Q: The target is Pyrimidine 5'-nucleotidase, from viral metagenome, and the site is awkward: a greasy patch of phenylalanine, leucine and isoleucine on its helices, edged by glutamine, asparagine and several lysines. A binder has to cover the grease while giving the polar rim something to pair with. The starting point is a helical minibinder of 86 residues.

Target sequence: MNYIFDLDFTLYSNYDINKSTDTKFYKSFKEKQFLNKLLNQLKLKNKLYIFSNGNKNHVDYVIKKMKMKTLFEDTANRDEYSKFPKPDIRAYKYVIKKFKLDKNIETFFFEDTIENLETAKKMGWVTVFINNDKISKKKLERYNFIDYKFSCIEQALIFLINKFDNK

Starting binder sequence: MLVSFKELENNKELKKEKIEEYKELSKKSKAFKLIYNFLSSVKIKDSGVMPVRFYNLMKEYAKDNPEELESIQDILLDLLKSRKEV

Computed backbone of the complex, before any changes:
Amino acid sequence: MNYIFDLDFTLYSNYDINKSTDTKFYKSFKEKQFLNKLLNQLKLKNKLYIFSNGNKNHVDYVIKKMKMKTLFEDTANRDEYSKFPKPDIRAYKYVIKKFKLDKNIETFFFEDTIENLETAKKMGWVTVFINNDKISKKKLERYNFIDYKFSCIEQALIFLINKFDNK
Amino acid sequence: MLVSFKELENNKELKKEKIEEYKELSKKSKAFKLIYNFLSSVKIKDSGVMPVRFYNLMKEYAKDNPEELESIQDILLDLLKSRKEV
């Protein structure tokens, strides 16, 4: 299957980084070893991608600091879709071409931003919400385009590996 | 030897056998003590969420036992693997 990840506040949380200044923010990125072990396991049977609204320098810096560069088949960043970032459908059409996604293979999309998941659902992707901001279950009930909800990326990967990757 | 969560969910006799094996391993390993106690308390009908519940238990346990975190994480990863050879 194809696994497409947002980067910021999806592959790391508010608790992993220091947002008080830009300098402290970028210095706080480090490897999340258990996450990288889960991603390595998922990669054995699946292709992994990053689809980010961060610019190229940001995406490249973060995946280097988190030691994730070799985990992903390809990445996409804001500099590639310029005026039509997520949730604009044109960004999703762009990454389908860039990543050479086969329409007959199921695609999972992981995001912390609800509007970005709505567009992904329209593309026929399975939508996985990473509830980094701890939005209540009652508030989330109205979003019928969210297929799965988890508190963090590790929970999402553990659940999905157990459910789908043992086949 | 570890079997996956999926295998444990699908076979009650295997689960009983592995609980006894993990009980013996728990005498030498705090990590196996945690998995033994978890599997002894979990209901089979909670299938699909068992791995996430163990992960959450592991995180709480590691707050007071940080030296055990890596070995418990390795057990969790082994419990996620299929029994079929790759």
């Amino acid at each position: 299957m194809n696994y497409i990840f947002d980067l910021d506040f999806t592959l790391y949380s508010n608790y992993d980084i220091n947002k008080s200044t830009d300098t402290k923010f970028y210095k706080s990125f480090k490897e999340k070893q258990f996450l990288n072990k889960l991603l390595n396991q998922l990669k054995l049977k699946n292709k992994l991608y990053i689809f980010s609204n961060g610019n190229k320098n940001h995406v490249d810096y973060v995946i280097k600091k988190m030691k994730m560069k070799t985990l992903f088949e390809d990445t996409a960043n804001r500099d590639e879709y310029s005026k039509f970032p997520k949730p604009d459908i044109r960004a999703y059409k762009y990454v389908i071409k860039k990543f050479k996604l086969d329409k007959n293979i199921e695609t999972f999309f992981f995001e912390d931003t609800i509007e970005n998941l709505e567009t992904a659902k329209k593309m026929g992707w399975v939508t996985v919400f990473i509830n980094n901001d701890k939005i209540s279950k009652k508030k989330l009930e109205r979003y019928n385009f969210i297929d799965y909800k988890f508190s963090c990326i590790e929970q999402a990967l553990i659940f999905l590996i157990n459910k789908f990757d043992n086949k | 030897m570890l079997v996956s969560f999926k295998e444990l969910e699908n076979n009650k006799e295997l689960k009983k056998e592995k609980i006894e094996e993990y009980k013996e391993l728990s005498k030498k390993s705090k990590a196996f003590k945690l998995i033994y106690n978890f599997l002894s308390s979990v209901k089979i009908k909670d299938s699909g969420v068992m791995p996430v519940r163990f992960y959450n238990l592991m995180k709480e346990y590691a707050k007071d036992n940080p030296e055990e975190l890596e070995s418990i994480q390795d057990i969790l990863l082994d419990l996620l693997k299929s029994r079929k050879e790759v």

How does the starting binder meet this site, and how firm is that picture?

A: Two binder helices do most of the work. On helix 4, P51 touches the target's N162, V52 lies against Q155 and F159, Y55 reaches F34, E154, Q155 and I158, and N56 hydrogen-bonds to Q155. On helix 5, Q73, L76 and L77 gather around F34, L77 also meets K37 and L38, D74 forms a salt bridge with K37, and L80 covers I158 and N162. As for firmness, the structures and every verdict on binding here are computed predictions, not measurements.

Q: Take K6R+E9P first. Both residues sit on the binder's helix 1, at the margin of the interface: K6 comes near the target's N162, K163 and N166, and E9 only near N162. What does this variant do?

A: It is predicted to bind worse than the starting design, which therefore stays the incumbent. The model settles on no reliable docked arrangement, so there are no new contacts to read. Proline tends to disrupt helices, so E9P is a plausible culprit, but the two swaps come together and neither can be blamed alone.

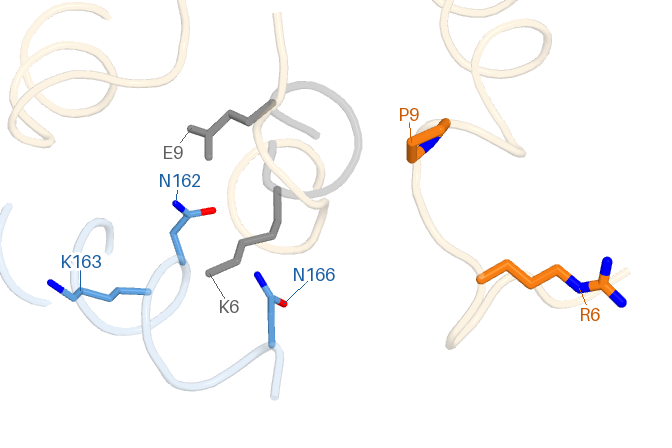
K6R+E9P laid onto the earlier design's pose, with the old side chains in gray, the new ones in orange and the target's N162, K163 and N166 in blue. Throughout, dashed lines are the polar contacts of just the one model drawn; the description keeps to bonds found in a majority of the models.

Q: Now N56D+S82G. N56, on helix 4, hydrogen-bonds to the target's Q155. S82, in the loop after helix 5, touches N166 and hydrogen-bonds to it through its own backbone. How does the pair fare?

A: The variant is predicted to improve binding, and both swaps carry forward into a new incumbent. D56 keeps the hydrogen bond to Q155, while G82 has no lasting contact with the target. Elsewhere, the binder's P51 now also touches I158. The contact at N166 seems dispensable, but the contacts don't show which swap brings the gain.

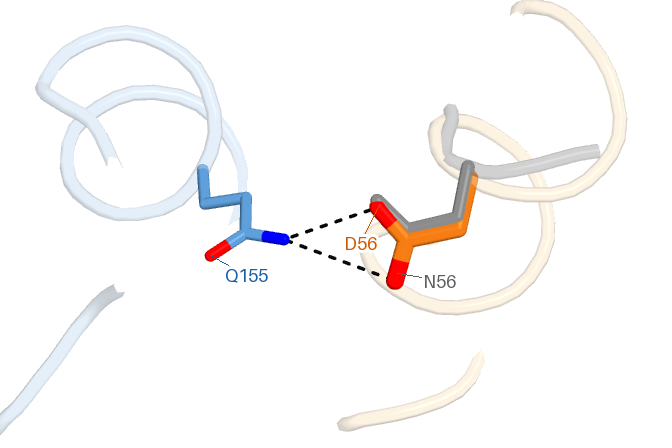
N56D beside the target's Q155.

Q: What about V52A? V52 is on helix 4, with its side chain against the target's Q155 and F159.

A: Predicted binding is far worse, and V52 stays. The modelled complex loses any dependable pose. Alanine is hydrophobic too, but smaller, so the likely problem is lost greasy surface where valine had met F159.

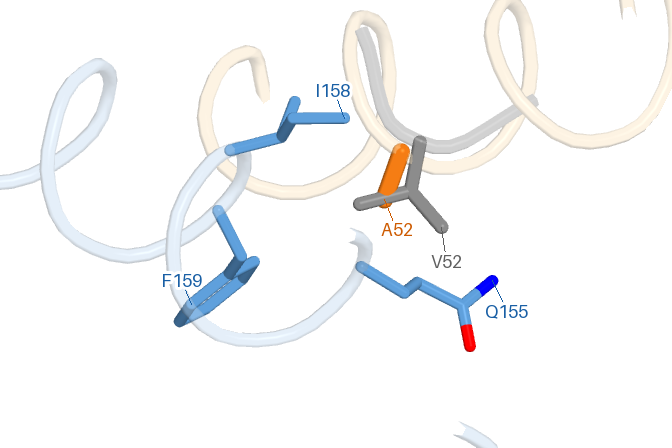
V52A near the target's Q155, I158 and F159.

Q: E20K+D46N works away from the contacts. E20 is on helix 2 and D46 in the loop before helix 4, and neither has a steady partner on the target. Does the pair matter?

A: Yes: this variant is predicted to bind better than the incumbent and takes its place, with K20 and N46 both kept. Neither new residue gains a steady target contact. The one visible difference is that the binder's L76 now reaches I158 as well as F34. That is thin evidence, and the contacts don't really explain the improvement or divide it between the swaps.

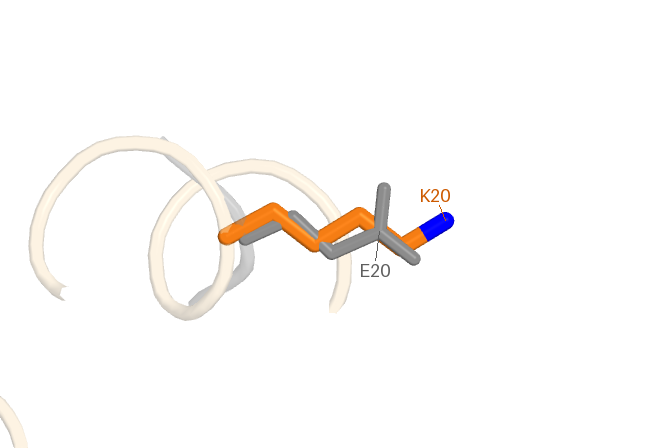
E20K on the binder, with no target residue close enough to be drawn.

Q: Y55W+L77H goes back to the middle of the interface. Y55, on helix 4, touches the target's F34, E154, Q155 and I158; L77, on helix 5, touches F34, K37 and L38. What happens?

A: The pair is predicted to impair binding severely, so Y55 and L77 remain. No trustworthy arrangement of the complex emerges. Histidine is more polar than leucine and poorly suited to greasy neighbors such as F34 and L38, which may be part of the trouble. Tryptophan's extra bulk may be another part, and this variant can't separate them.

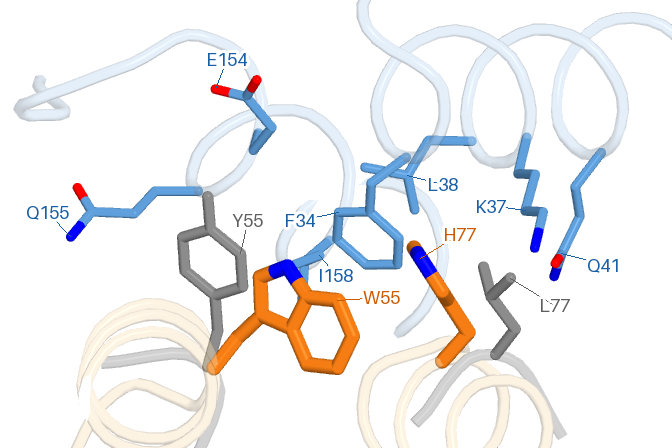
Y55W+L77H laid onto the earlier design's pose, near the target's F34, K37, L38, E154, Q155 and I158.

Q: Consider P51M. P51 is near the start of helix 4, touching the target's I158 and N162.

A: This variant is predicted to improve binding, and M51 joins the incumbent. M51 meets the same two target residues as the proline did. Around it, the binder's S47 now hydrogen-bonds to N162 and L80 reaches I161, while L76 lets go of I158 and L77 of L38. A likely reason is that methionine's long, flexible, greasy side chain suits a spot beside I158 better than compact proline.

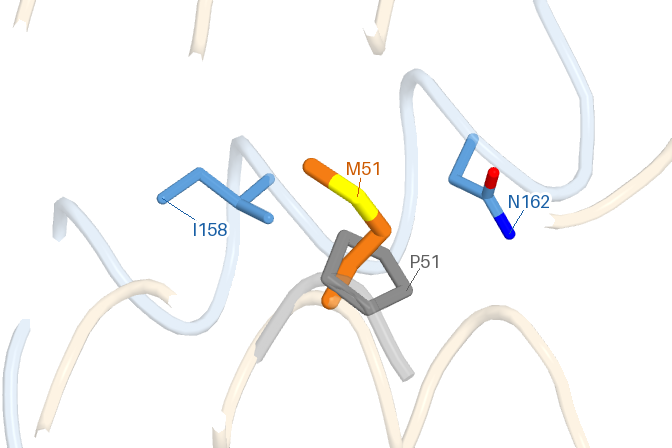
P51M beside the target's I158 and N162.

Q: L76W+L77I changes two neighbors on helix 5. L76 lies against the target's F34, and L77 against F34 and K37. Does this reshaping help?

A: No, predicted binding falls a long way and both leucines stay. Yet the contacts look respectable: W76 touches F34 and I158, and I77 keeps F34 and K37. They don't explain the drop. Tryptophan's bulk or isoleucine's different shape could strain the fit, but that is a guess, and the swaps are not tested apart.

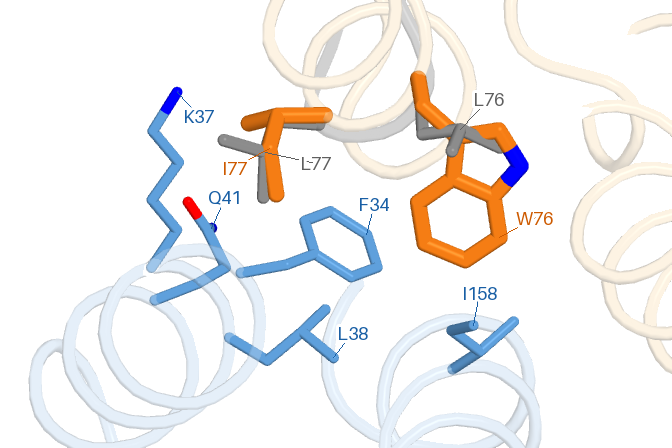
L76W+L77I near the target's F34, K37, L38, Q41 and I158.

Q: And N46H+L80M? N46, in the loop before helix 4, is only marginally close to the target's F159. L80, on helix 5, covers I158, I161 and N162.

A: The variant is predicted to bind much worse, so the incumbent keeps N46 and L80. H46 has no steady contact. M80 still touches I158 and I161 and adds L38, but it gives up N162. Those shifts look too modest to account for so large a fall, and the two swaps can't be told apart here.

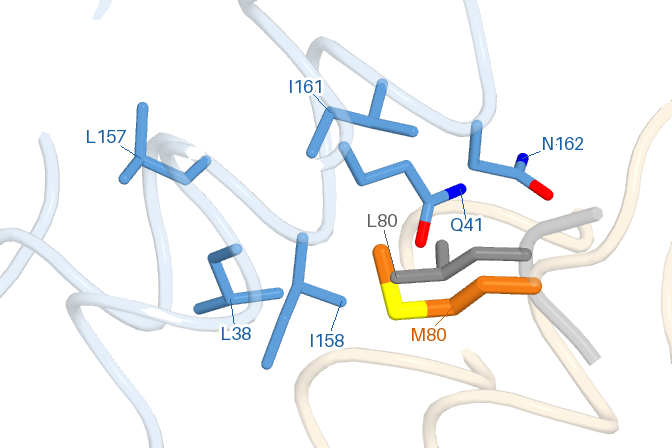
L80M near the target's L38, Q41, I158, I161 and N162.

Q: M51K revisits the start of helix 4, where M51 now touches the target's I158 and N162. How does a lysine do there?

A: Badly, by the prediction: binding is far worse, and M51 stays. The model no longer finds a dependable pose. Lysine is also long and flexible, so the telling difference is probably its charge, which is costly to bury against a greasy residue such as I158.

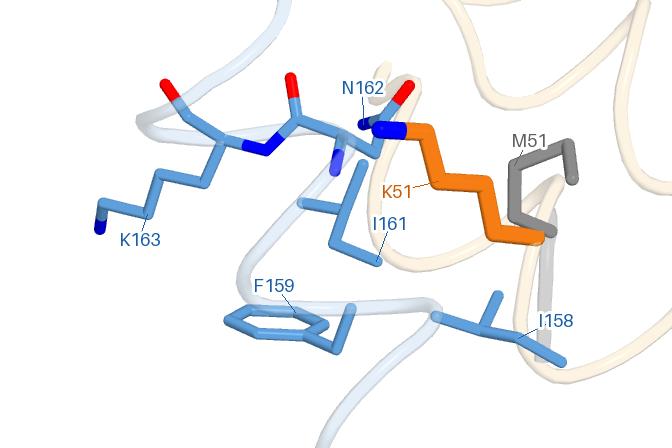
M51K laid onto the earlier design's pose, near the target's I158, F159, I161, N162 and K163.

Q: L34F sits on helix 3, where L34 has no steady contact with the target. What does a larger, aromatic side chain do there?

A: It is predicted to bind better, and F34 of the binder, not to be confused with the target's own F34, enters the incumbent. The new side chain still has no steady target contact, but the binder's L76 touches I158 again. Any benefit would have to be indirect, and the contacts don't show how it arises.

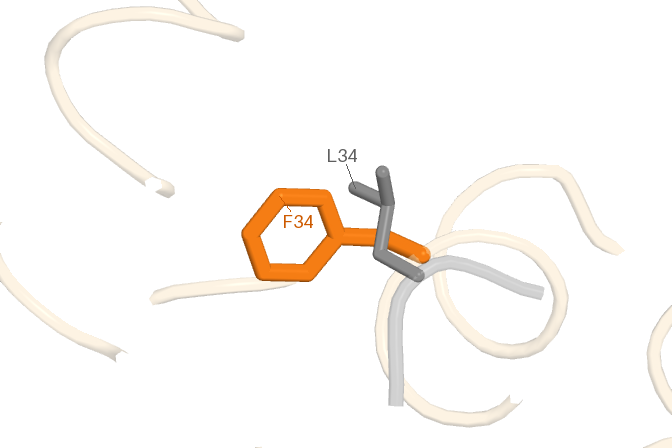
L34F on the binder, with no target residue close enough to be drawn.

Q: L80F puts an aromatic ring on helix 5. L80 covers the target's I158, I161 and N162, and its backbone hydrogen-bonds to Q41.

A: Here the prediction is a large loss of binding, and L80 is retained. The docked arrangement can't be pinned down. Phenylalanine is as greasy as the site could ask for, so the likelier fault is size: the ring may need more room than leucine's place allows.

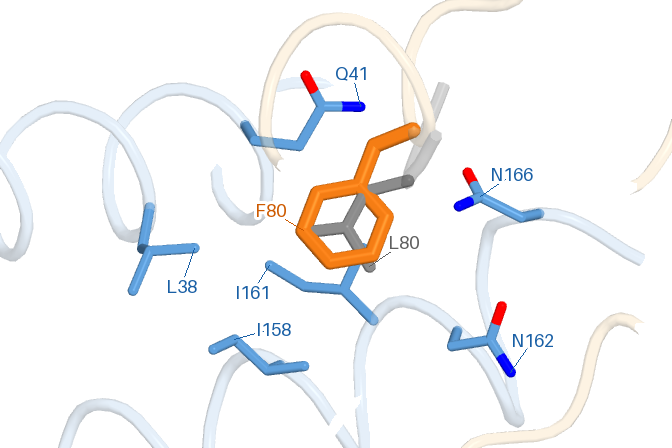
L80F near the target's L38, Q41, I158, I161, N162 and N166.

Q: Then I35L+K81F. I35, on helix 3, has no steady target contact; K81, at the end of helix 5, lies against the target's Q41.

A: The variant is predicted to improve binding, so both swaps are carried into the incumbent. L35 still touches nothing on the target, whereas F81 keeps Q41 and adds L42 and I161. Trading a charged side chain for an aromatic one beside those greasy residues is the plausible source of the gain, although I35L is never tested without it.

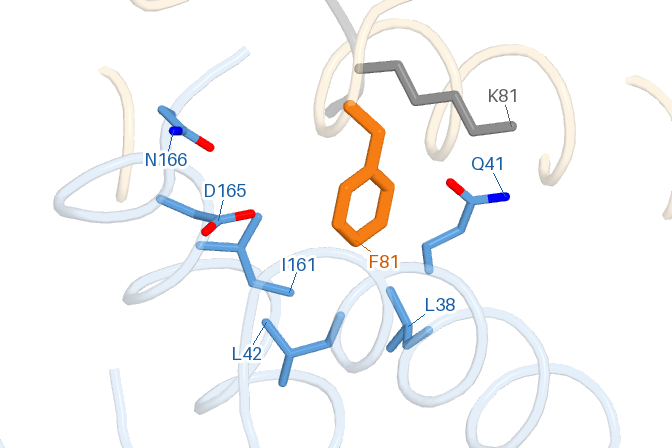
K81F near the target's L38, Q41, L42, I161, D165 and N166.

Q: What of D74Q? D74, on helix 5, made a salt bridge with the target's K37 in the starting design, but in the incumbent it is only loosely near that lysine.

A: Predicted binding is about the same, and the incumbent keeps D74. Q74 has no steady contact with the target. With so slight an interaction left at K37, there was probably little to lose by removing the charge.

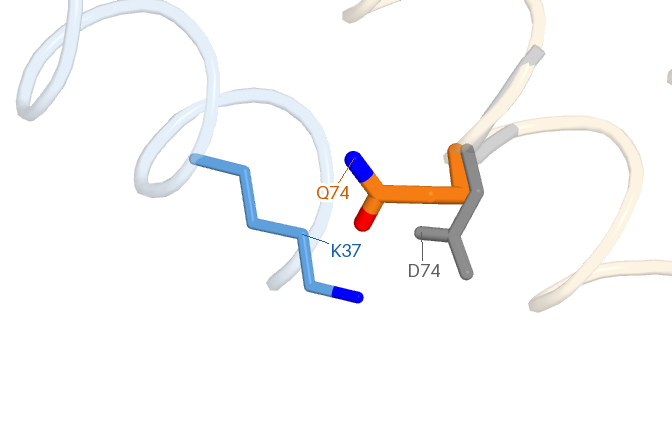
D74Q near the target's K37.

Q: G48Q gives a side chain to a residue that has none. G48, at the start of helix 4, is just within reach of the target's F159 and N162.

A: The variant is predicted to bind far worse, and G48 stays. The whole binder shifts in the model. Q48 ends up against K32 and Q33 of the target, with hydrogen bonds to the backbone of Q33 and F34, while the binder's K6 loses the hydrogen bond it had been making to the backbone of K163. Glutamine brings new bonds, but its bulk probably doesn't fit where glycine sat, which would push the binder out of place.

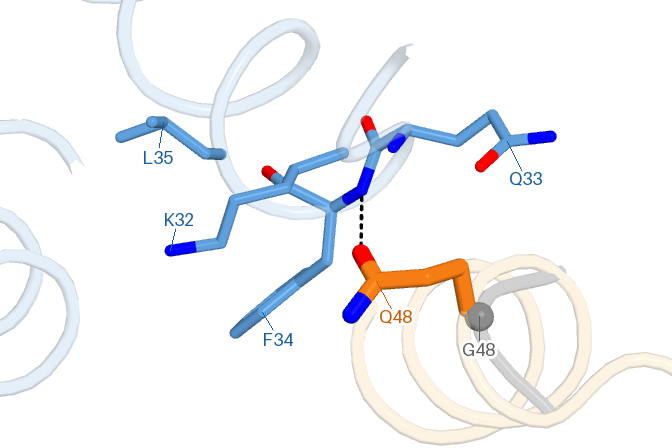
G48Q in its shifted pose, with the old binder laid onto it, near the target's K32, Q33, F34 and L35.

Q: Next door is S47N. S47, also at the start of helix 4, hydrogen-bonds to the target's N162. Asparagine can hydrogen-bond too, so does it serve?

A: Not in the prediction, which has binding much worse; S47 remains. N47 is left only loosely near N162. D74 regains its salt bridge with K37, but K6 loses its bond to the K163 backbone, L76 loses I158 and L80 loses N162. Asparagine's larger side chain is the likely cause, disturbing a close fit that serine allows.

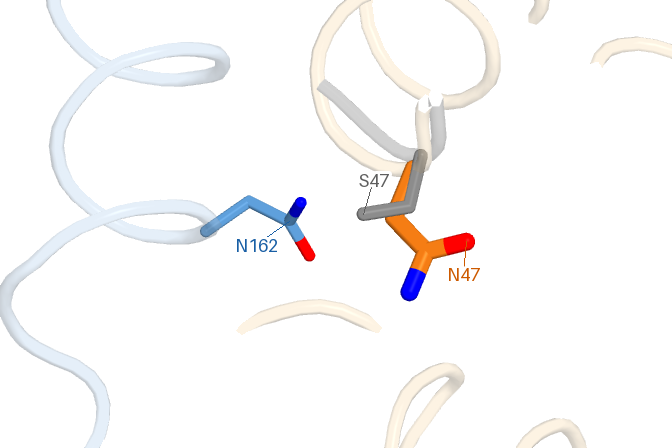
S47N beside the target's N162.

Q: And N46D+D56N? This returns both positions to their starting residues. N46 is marginally near the target's F159, and D56 hydrogen-bonds to Q155.

A: There is no real change in predicted binding, and the incumbent stands. D46 is as loosely placed near F159 as N46 was, and N56 keeps the hydrogen bond to Q155. Glutamine is neutral and polar, so it can plausibly pair with either aspartate or asparagine.

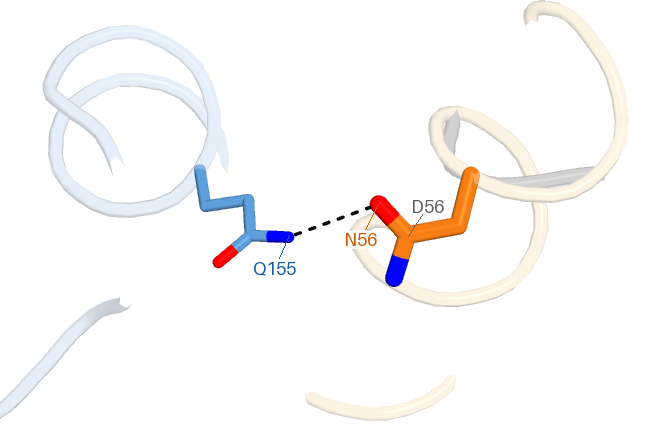
D56N beside the target's Q155.

Q: Which design is the overall best, then?

A: It is the incumbent that came out of I35L+K81F. Relative to the starting design it carries E20K, L34F, I35L, D46N, P51M, N56D, K81F and S82G, and it is predicted to bind far better.

Final binder sequence: MLVSFKELENNKELKKEKIKEYKELSKKSKAFKFLYNFLSSVKIKNSGVMMVRFYDLMKEYAKDNPEELESIQDILLDLLFGRKEV

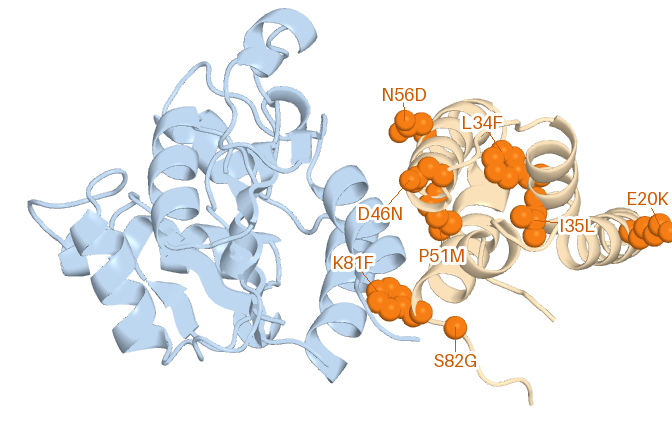
The whole final complex, with the target in pale blue, the binder in pale orange and the side chains that differ from the start as orange spheres.

Q: What does this target want from a binder?

A: The predictions favor a greasy core on helices 4 and 5, closely fitted to the target's F34, I158, F159 and I161. Position 52 needs valine's bulk rather than alanine's. Position 51 favors a long, uncharged, greasy side chain: methionine outdoes proline, and lysine fails. Position 80 favors leucine; phenylalanine fails there, and methionine did poorly alongside N46H. Y55, L76 and L77 also hold the center, but their replacements were only tried in pairs, so what each one needs is less certain. At position 81, an aromatic residue facing L42 and I161 looks useful, with the caveat that it arrived with I35L.

Around that core, small size and polarity matter. Position 47 favors serine, which bonds to N162, and position 48 favors glycine, with no side chain at all. Position 56 wants a polar partner for Q155, and aspartate or asparagine seems to do. K6 helps at the rim by bonding to the backbone of K163, though its one replacement came with a proline. The charge at position 74 looks optional.

What to avoid is charge pressed against the grease, extra bulk where helix 4 begins, and the assumption that more contacts mean better predicted binding: G48Q gained hydrogen bonds and still fared far worse. Finally, some predicted gains came from swaps that never touch the target, such as L34F, so residues outside the interface deserve attention even when the contacts can't say why.